# Changes to a minibinder against a Knr4/Smi1-like domain-containing protein

Target sequence: MAKTFRTLYGSGLSGRTNFTDAVVEGECVNDYRALMNDFARETMRIGAAWPLVGVRGLKDREIHAIEEALRLRLPAAYRAFLQTMGRSAGALFGDVTMTFDGPGPLLALQHDARDYAAGLGSPPRLKPEAFVFSDYGGSQFSFFLCDRREADPEIFDYEAGNIDPPQPAGRFTDTIRYHLKEYPHRRKPFLWW

Starting minibinder: MTKEEERRAKSRAFNRSVHEGSRDARLRELALAALEAEDPGEAERRRRRLGRAYFAAKRRRMR

The predicted pose of the binder on its target:
Amino acid sequence: MAKTFRTLYGSGLSGRTNFTDAVVEGECVNDYRALMNDFARETMRIGAAWPLVGVRGLKDREIHAIEEALRLRLPAAYRAFLQTMGRSAGALFGDVTMTFDGPGPLLALQHDARDYAAGLGSPPRLKPEAFVFSDYGGSQFSFFLCDRREADPEIFDYEAGNIDPPQPAGRFTDTIRYHLKEYPHRRKPFLWW
Amino acid sequence: MTKEEERRAKSRAFNRSVHEGSRDARLRELALAALEAEDPGEAERRRRRLGRAYFAAKRRRMR
């Protein structure tokens, strides 16, 4: 217990005393599988997902199928996310679609994000090297650029049909940290309070 | 209190948290679906407004 606690909460992880703060603070990370495993444990701890069944990853062959179909290499942090939480993360992401039950839906998102903008008659805002990893309502997306070869990539927010360019929005792991921090504070249904 | 009683109490608290967390999203989905049936243009405008609020809040926290 004490050794495990110090490893998770001590100077090696965040230097903070609160486990929640330790897991979600932005440390420099070289092992994204370990980081995503910590995020998965935190997802279950805060009540966003059922233990053992609510957080599920894609298999390695599914991730390889995505990379082969798109002729690109996914960033290390995103690959680790897919491996640990990319199929299901319970209620963590709320209204945002960030998990996919296999390679098919995620590949379809790459096409649909571009096709929707074309159907509006808008110029494309998504470069060929952009990988769309989240969808809000079918018209608002987040993406990163695979040609930058960043392990934890900068992400951009994009609204189809909006004249403004995509907006920089921090790093991929910061989006997950945002949801982990915000989930406990989400409004409860009115009748329970 | 026995260890089993403590375990059951923790399980009940956890079950409430997961249920409550997903209910808000479910209620929003039902409301937008009902609006979509009557006024799909307004449903799309509301959906976009909710998304803009989400993305703006997220970016603010990441500055």
């Amino acid at each position: 217990m004490a050794k495990t606690f110090r490893t998770l909460y001590g100077s090696g992880l965040s230097g903070r005393t609160n486990f929640t703060d330790a897991v979600v603070e932005g440390e420099c990370v070289n092992d994204y599988r370990a980081l995503m495993n910590d995020f998965a444990r935190e997802t279950m701890r805060i009540g966003a997902a059922w233990p053992l069944v609510g957080v599920r990853g894609l298999k390695d062959r599914e991730i390889h199928a995505i990379e082969e179909a798109l002729r690109l290499r996914l960033p290390a942090a995103y690959r680790a996310f897919l491996q640990t939480m990319g199929r299901s993360a319970g209620a963590l992401f709320g209204d945002v679609t960030m998990t996919f039950d296999g390679p098919g839906p995620l590949l379809a998102l790459q096409h649909d994000a571009r096709d929707y903008a074309a159907g509006l008659g808008s110029p494309p805002r998504l470069k060929p090297e952009a990988f769309v990893f989240s969808d809000y309502g079918g018209s608002q997306f987040s993406f990163f650029l695979c040609d930058r070869r960043e392990a934890d990539p900068e992400i951009f927010d994009y609204e189809a049909g909006n004249i403004d360019p995509p907006q920089p929005a921090g790093r991929f792991t910061d989006t997950i940290r945002y949801h982990l921090k915000e989930y406990p504070h989400r409004r409860k249904p009115f009748l329970w309070w | 209190m026995t260890k089993e009683e403590e375990r059951r109490a923790k399980s009940r608290a956890f079950n409430r948290s997961v249920h409550e967390g997903s209910r808000d999203a479910r209620l929003r989905e039902l409301a937008l679906a009902a609006l979509e049936a009557e006024d799909p243009g307004e449903a799309e405008r509301r959906r976009r407004r909710l998304g803009r609020a989400y993305f703006a809040a997220k970016r603010r926290r990441m500055r």

All structures and binding effects here are computed predictions, not measurements.

## Round 1: F14H/R28Q

The sequence containing F14H/R28Q is predicted to bind about as tightly as the starting design, which remains the working design. In helix 1, F14 lies against target G47, W50 and P51; H14 meets target T97 instead, in a shifted pose. In helix 2, neutral Q28 gives up the R28 salt bridge to target D95. Neither original contact seems essential at this stage.

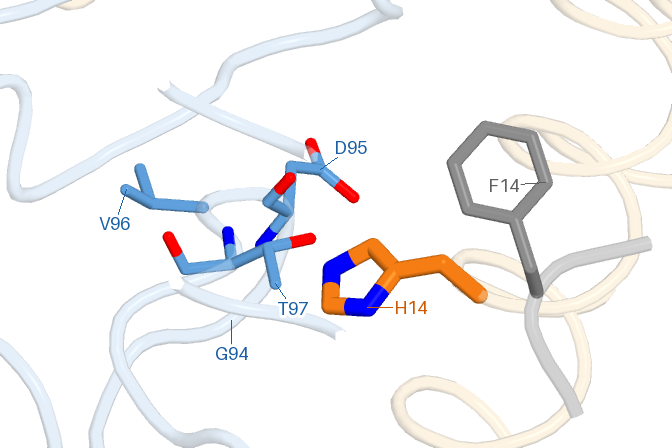
F14H near target G94, D95, V96 and T97, with the old binder laid onto the new pose, the old side chain gray, the new one orange and target residues blue. Each close-up shows one of several predicted models, with close polar atoms joined by dashes; a bond that most other predictions lack is treated as absent in the text.

## Round 2: F14V/D24E

In the model, the F14V/D24E variant seems to bind less strongly than the working design, and is set aside. Valine removes the ring that meets target W50 and P51, while D24E lengthens an acidic loop residue that only grazes target R187. The variant cannot be placed reliably, so the cause stays open.

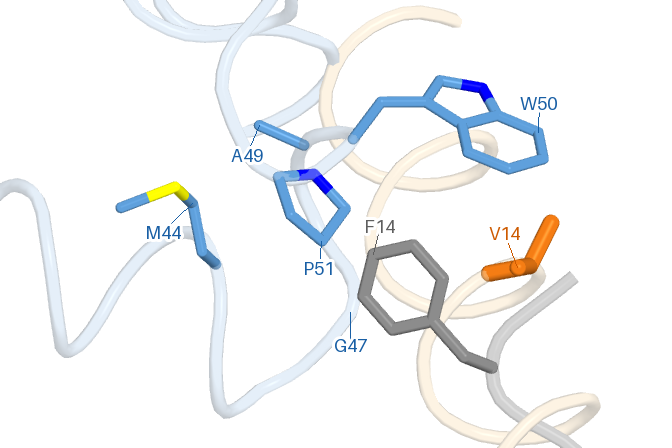
F14V laid onto the earlier pose, near target M44, G47, W50 and P51.

## Round 3: L50H/R52K

For L50H/R52K, the computed result is a loss of binding, and the pair is dropped. In helix 3, L50 rests against target Y136 and R52 forms a salt bridge with target E159. Histidine is more polar than leucine, and lysine keeps the charge without arginine's broad hydrogen-bonding group. Either could matter, but there is no dependable pose to check.

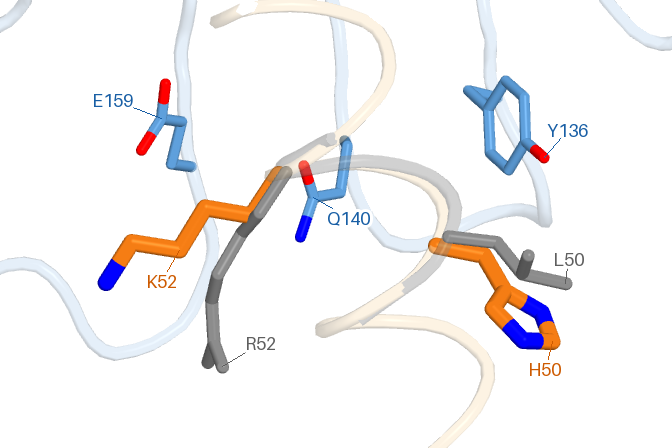
L50H/R52K with target Y136, Q140 and E159.

## Round 4: A13R/G21Y/K58R

Predicted binding with A13R/G21Y/K58R holds steady, so the working design stays. Neither R13 nor Y21 in helix 1 finds a lasting partner. In helix 3, R58 keeps the lysine's salt bridge to target D157 and contact with Y178, and adds a hydrogen bond to target S142 and contact with T175. The pose shifts, and these extra contacts bring no net gain in this combination.

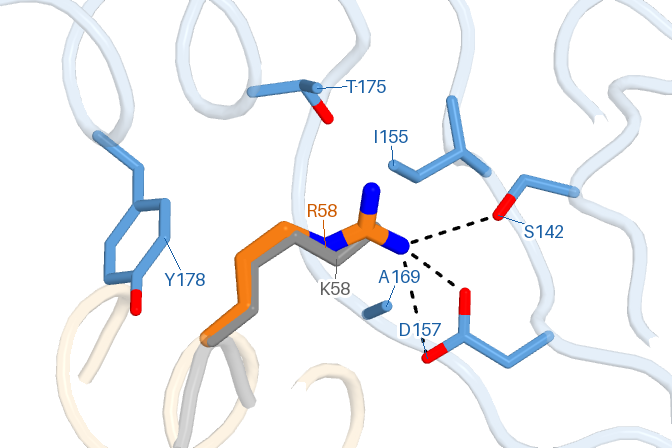
K58R among target S142, D157, T175 and Y178.

## Round 5: V18R/R52K

Against the working design, V18R/R52K likely loses on predicted binding and is not kept. V18 sits against target G47, with a hydrogen bond between their backbones, and a long, charged arginine may fit poorly there. However, R52K again alters the partner of target E159, and with the pose uncertain, the effects cannot be separated.

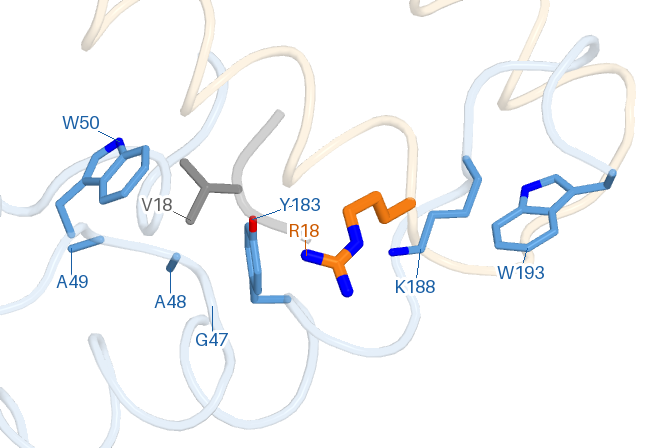
V18R laid onto the earlier pose, near target G47, W50 and Y183.

## Round 6: S17F/V18T/K58R

The sequence containing S17F/V18T/K58R is predicted to bind more tightly and becomes the working design. S17 only skims target I46, G47 and Y183, whereas F17 lies against target G94 and D95. T18 leaves target G47 and comes loosely alongside D95 and Y136. R58 retains target D157 and Y178 and adds a hydrogen bond to T175.

In the shifted pose, binder F14 moves onto target D95 and Y136, and binder R23 reaches target H185, while the R28 salt bridge disappears. This relocation of helix 1 may underlie the gain, though no single change can claim it.

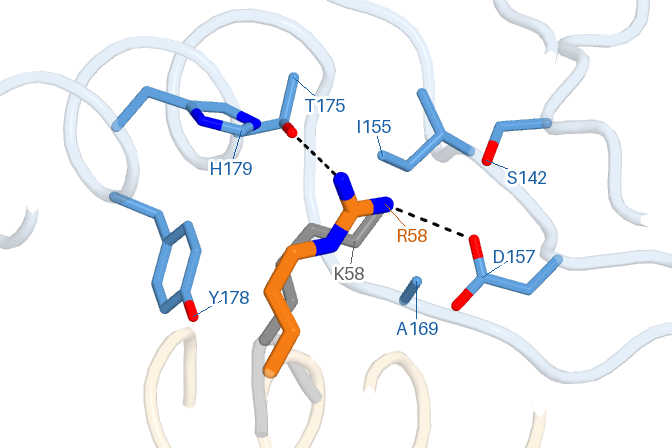
K58R with target S142, D157, T175 and Y178.

## Round 7: G21R/R58K

The G21R/R58K variant appears in the model to bind far less strongly than the working design, and is discarded. G21 lies at the fringe of target H185, R186 and R187, while R21 has no stable partner. K58 keeps target D157 and Y178 but loses the hydrogen bond to T175. The pose shifts, undoing the new contacts of binder F14 and R23.

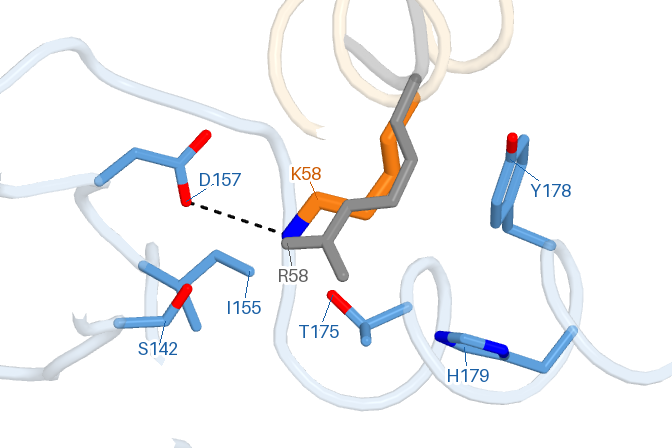
R58K with target D157, T175 and Y178.

## Round 8: G21R

For G21R alone, the computed result is a loss of binding, so G21 stays. R21 merely brushes target Y183, P184 and R187, and binder F14 and R23 again lose their partners as the pose moves. A bulky cation probably suits this arginine-rich stretch of the target poorly. The loss is smaller than in round 7, which differs only by R58K, so arginine appears preferable to lysine at 58.

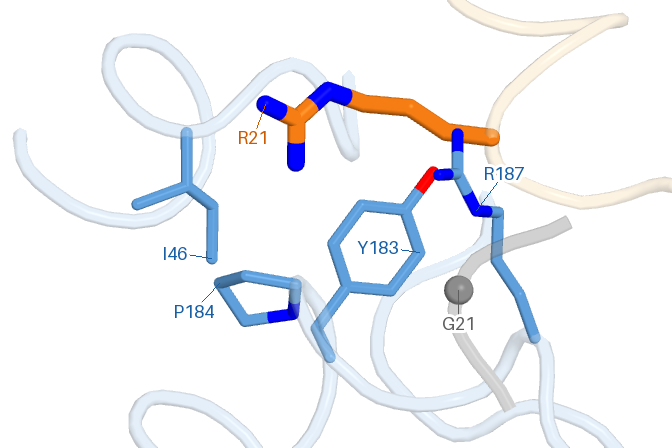
G21R near target Y183, P184 and R187, with the old binder laid onto the new pose.

## Round 9: F17R/G21R/R58K

With F17R/G21R/R58K, predicted binding worsens, and the working design stands. R17 gives up the phenylalanine's contacts with target G94 and D95, R21 only grazes target A91, and K58 lacks the bond to target T175. The pose shifts again. The loss is milder than in round 7, hinting that F17R helps, although its contacts do not show how.

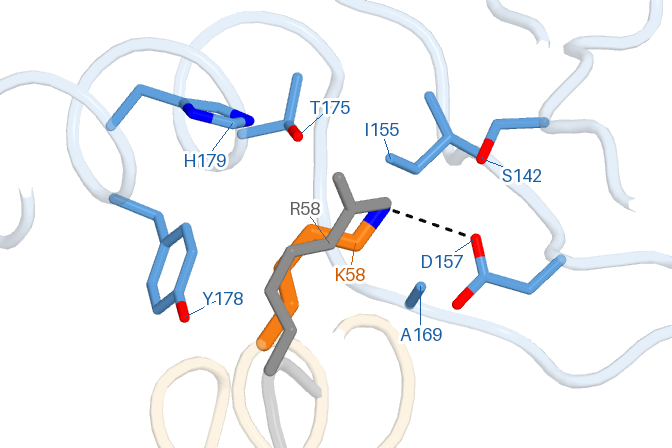
R58K among target S142, D157, T175 and Y178.

## Round 10: A13R/F17H/G51F

Against the working design, A13R/F17H/G51F likely loses by a wide margin on predicted binding and is dropped. A13 has no regular partner, and F17H puts a more polar ring where F17 meets target G94 and D95. G51, in helix 3, lies near target Y136 and Q140, where a phenyl ring may not fit. No trustworthy pose emerges, so crowding is only a guess.

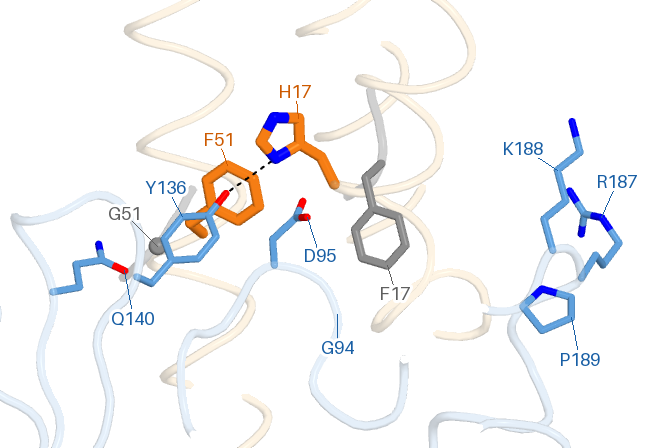
F17H/G51F with target G94, D95, Y136 and Q140.

## Round 11: E6K/F17R

The sequence containing E6K/F17R is predicted to bind more tightly and becomes the working design. With G21 and R58 in place, R17 forms a salt bridge to target D95, a natural pairing for an acid that previously faced a nonpolar ring. Binder F14 gains target G137, and binder R47 hydrogen-bonds to that residue's backbone and to target S139. Position 6 in helix 1 makes no lasting contact before or after, but its charge reversal may contribute.

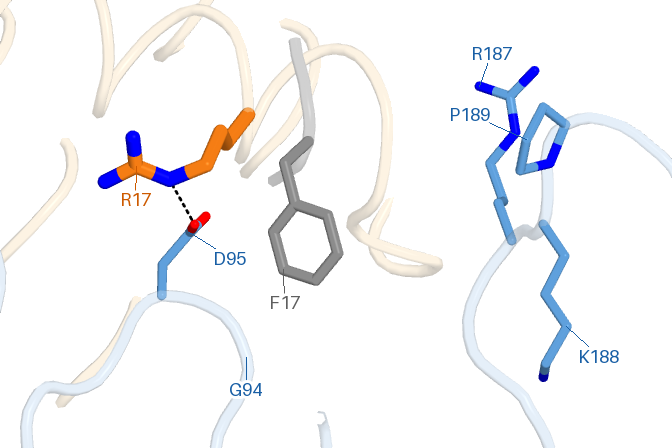
F17R near target G94, D95 and R187.

## Round 12: R28Q/R61Q

The R28Q/R61Q variant seems, as modeled, to bind less strongly, and is not kept. Q28 removes a close approach of like charges with target R187, but also the contact itself. In helix 3, Q61 stays against target Y178 and trades a salt bridge with target E182 for a hydrogen bond. The pose shifts, and binder R17, G21 and R23 lose interactions. Any relief from repulsion appears to be outweighed.

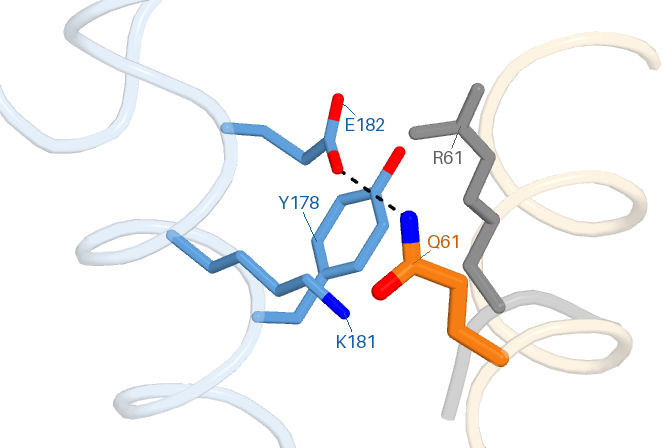
R61Q with target Y178, K181 and E182.

## Round 13: F14Y/E44D

For F14Y/E44D, the computed result is a large loss of binding, and both changes are discarded. Y14 stays against target Y136 and G137 and adds a hydrogen bond to the target D95 backbone. In helix 3, the shorter D44 loses the E44 hydrogen bond to target Y116. As the pose shifts, binder R17 and T18 lose their bonds to target D95, and binder G21 loses its backbone bond to target R187. Either the added hydroxyl or the shortened acid could be responsible.

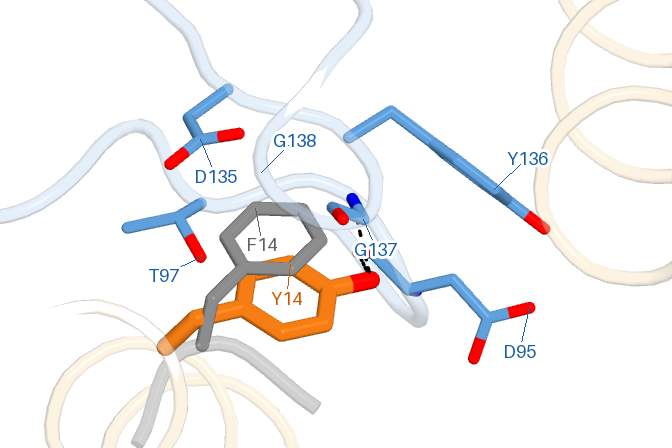
F14Y near target D95, D135, Y136 and G137, with the old binder laid onto the new pose.

## Round 14: T18R/E44Q

Predicted binding worsens sharply with T18R/E44Q, and the pair is set aside. T18 hydrogen-bonds to target D95 through both side chain and backbone, whereas R18 only skirts target R87 and T99. Q44 keeps glutamate's length but loses its charge and the bond to target Y116. Binder F14 leaves its patch as the pose moves. A compact residue at 18 and glutamate at 44 both look useful, though neither is tested alone.

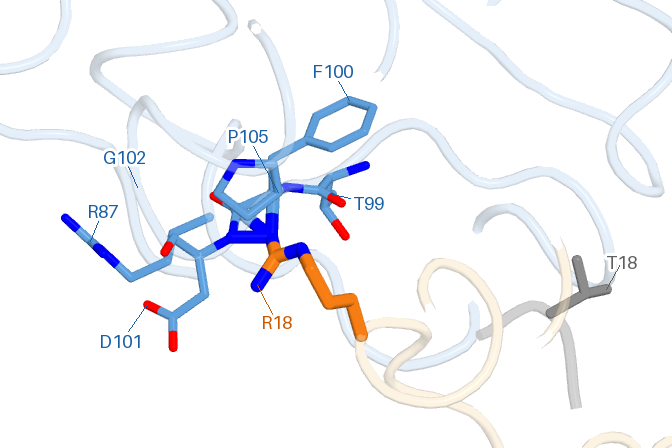
T18R near target R87 and T99, with the old binder laid onto the new pose.

## Round 15: G21F/R48K/L50I

Against the working design, G21F/R48K/L50I likely loses heavily on predicted binding and is dropped. G21F adds bulk where the binder backbone bonds to target R187. In helix 3, R48 links target Y116, Q140, E159 and A160, a network lysine may struggle to maintain. L50 now has only marginal contact with target Y136. Without a credible pose, the loss cannot be assigned.

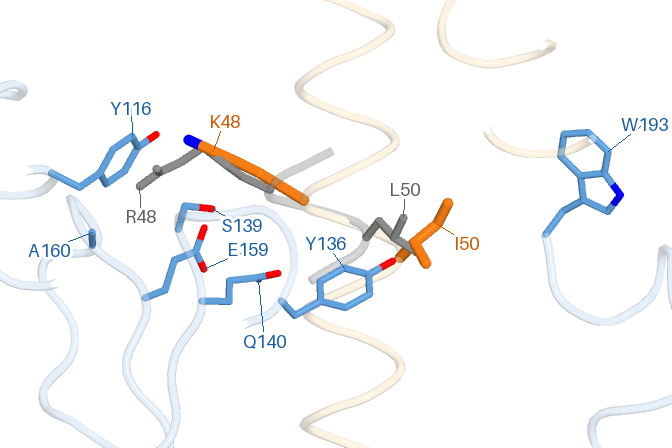
R48K/L50I with target Y116, Y136, Q140, E159 and A160.

## Round 16: R47H

The sequence containing R47H is predicted to bind far more tightly and becomes the working design. In helix 3, R47 hydrogen-bonds to target S139 and the G137 backbone. H47 keeps S139, bonds to the target Y136 backbone instead, and nestles against G137.

Helix 1 gains too: binder R7 meets target G138, and binder K10 touches target G137 and forms a salt bridge with D135. The compact ring may let both helices close around this glycine-rich loop. The gain comes despite binder R17 losing its salt bridge to target D95.

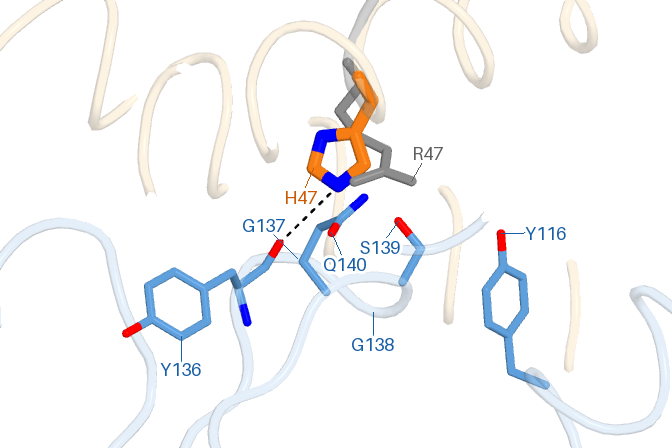
R47H beside target Y136, G137, G138 and S139.

## Round 17: R7F/R58Y/R61M

The R7F/R58Y/R61M variant appears in the model to bind far less strongly, and is not kept. R7 lies against target Y116 and G138, and R61 against target Y178. R58 hydrogen-bonds to target Y136 and S142 and pairs with D157, a salt bridge tyrosine cannot make. Removing so much positive charge near an acidic surface is a plausible cause, but the pose is too uncertain to confirm it.

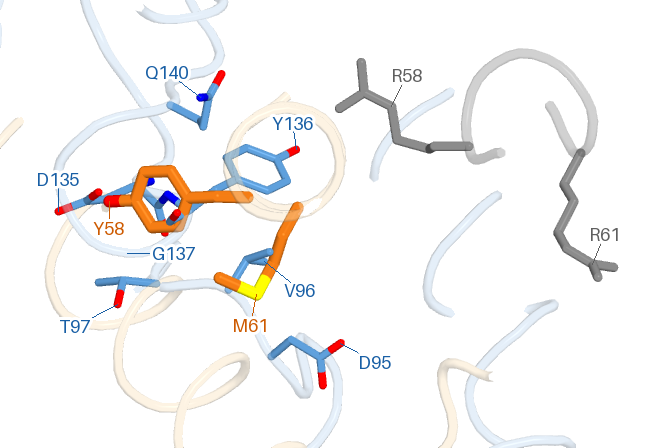
R7F/R58Y/R61M's R58Y and R61M changes laid onto the earlier pose, with target D95, V96, D135, Y136 and Q140.

## The resulting design

The best design comes from round 16 and carries E6K/S17R/V18T/R47H/K58R relative to the start. It is predicted to bind far better than the starting design, with a confidently modeled interface.

Final sequence: MTKEEKRRAKSRAFNRRTHEGSRDARLRELALAALEAEDPGEAERRHRRLGRAYFAARRRRMR

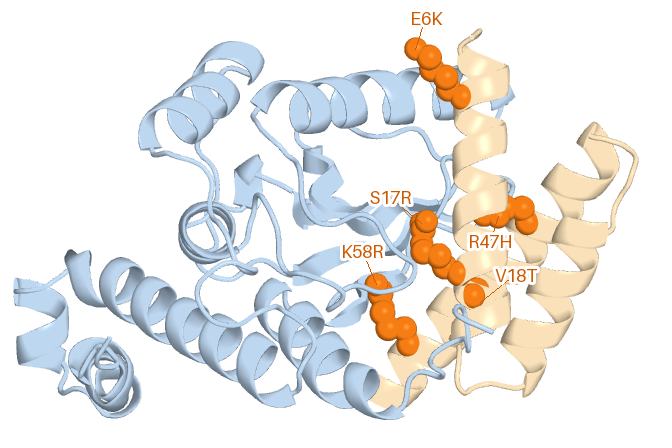
The final complex, with the target pale blue, the binder pale orange and side chains that differ from the start as orange spheres.

## What this target wants from a binder

The predictions favor a close fit around the target's Y136–S139 loop. Histidine at binder position 47 has the clearest support, since that change alone gives a large predicted gain. Binder R7, K10, S11 and F14 meet the same loop from helix 1.

They also favor positive side chains facing the target's acids: binder K3 with D115, K10 with D135, R23 with E182, R58 with D157, and R59 with D157 and E159. Arginine appears better than lysine at 58. Near target D95, the favored arrangement has arginine at binder position 17 and a small hydrogen-bonding threonine at 18, while glycine at 21 lets the backbone meet target R187.

Along helix 3, E44 and R48 hydrogen-bond to target Y116, the rings of Y54 and F55 cover target Y136, and R61 and M62 rest against target Y178. These describe the modeled interface, but none is tested alone.

The predictions argue most directly against arginine at 21. Arginine at 18, shortening or neutralizing E44, bulk at 51, and uncharged replacements at 58 or 61 also warrant caution, though each appears only alongside other changes. A new local hydrogen bond is not enough if helix 1 loses its hold on the target.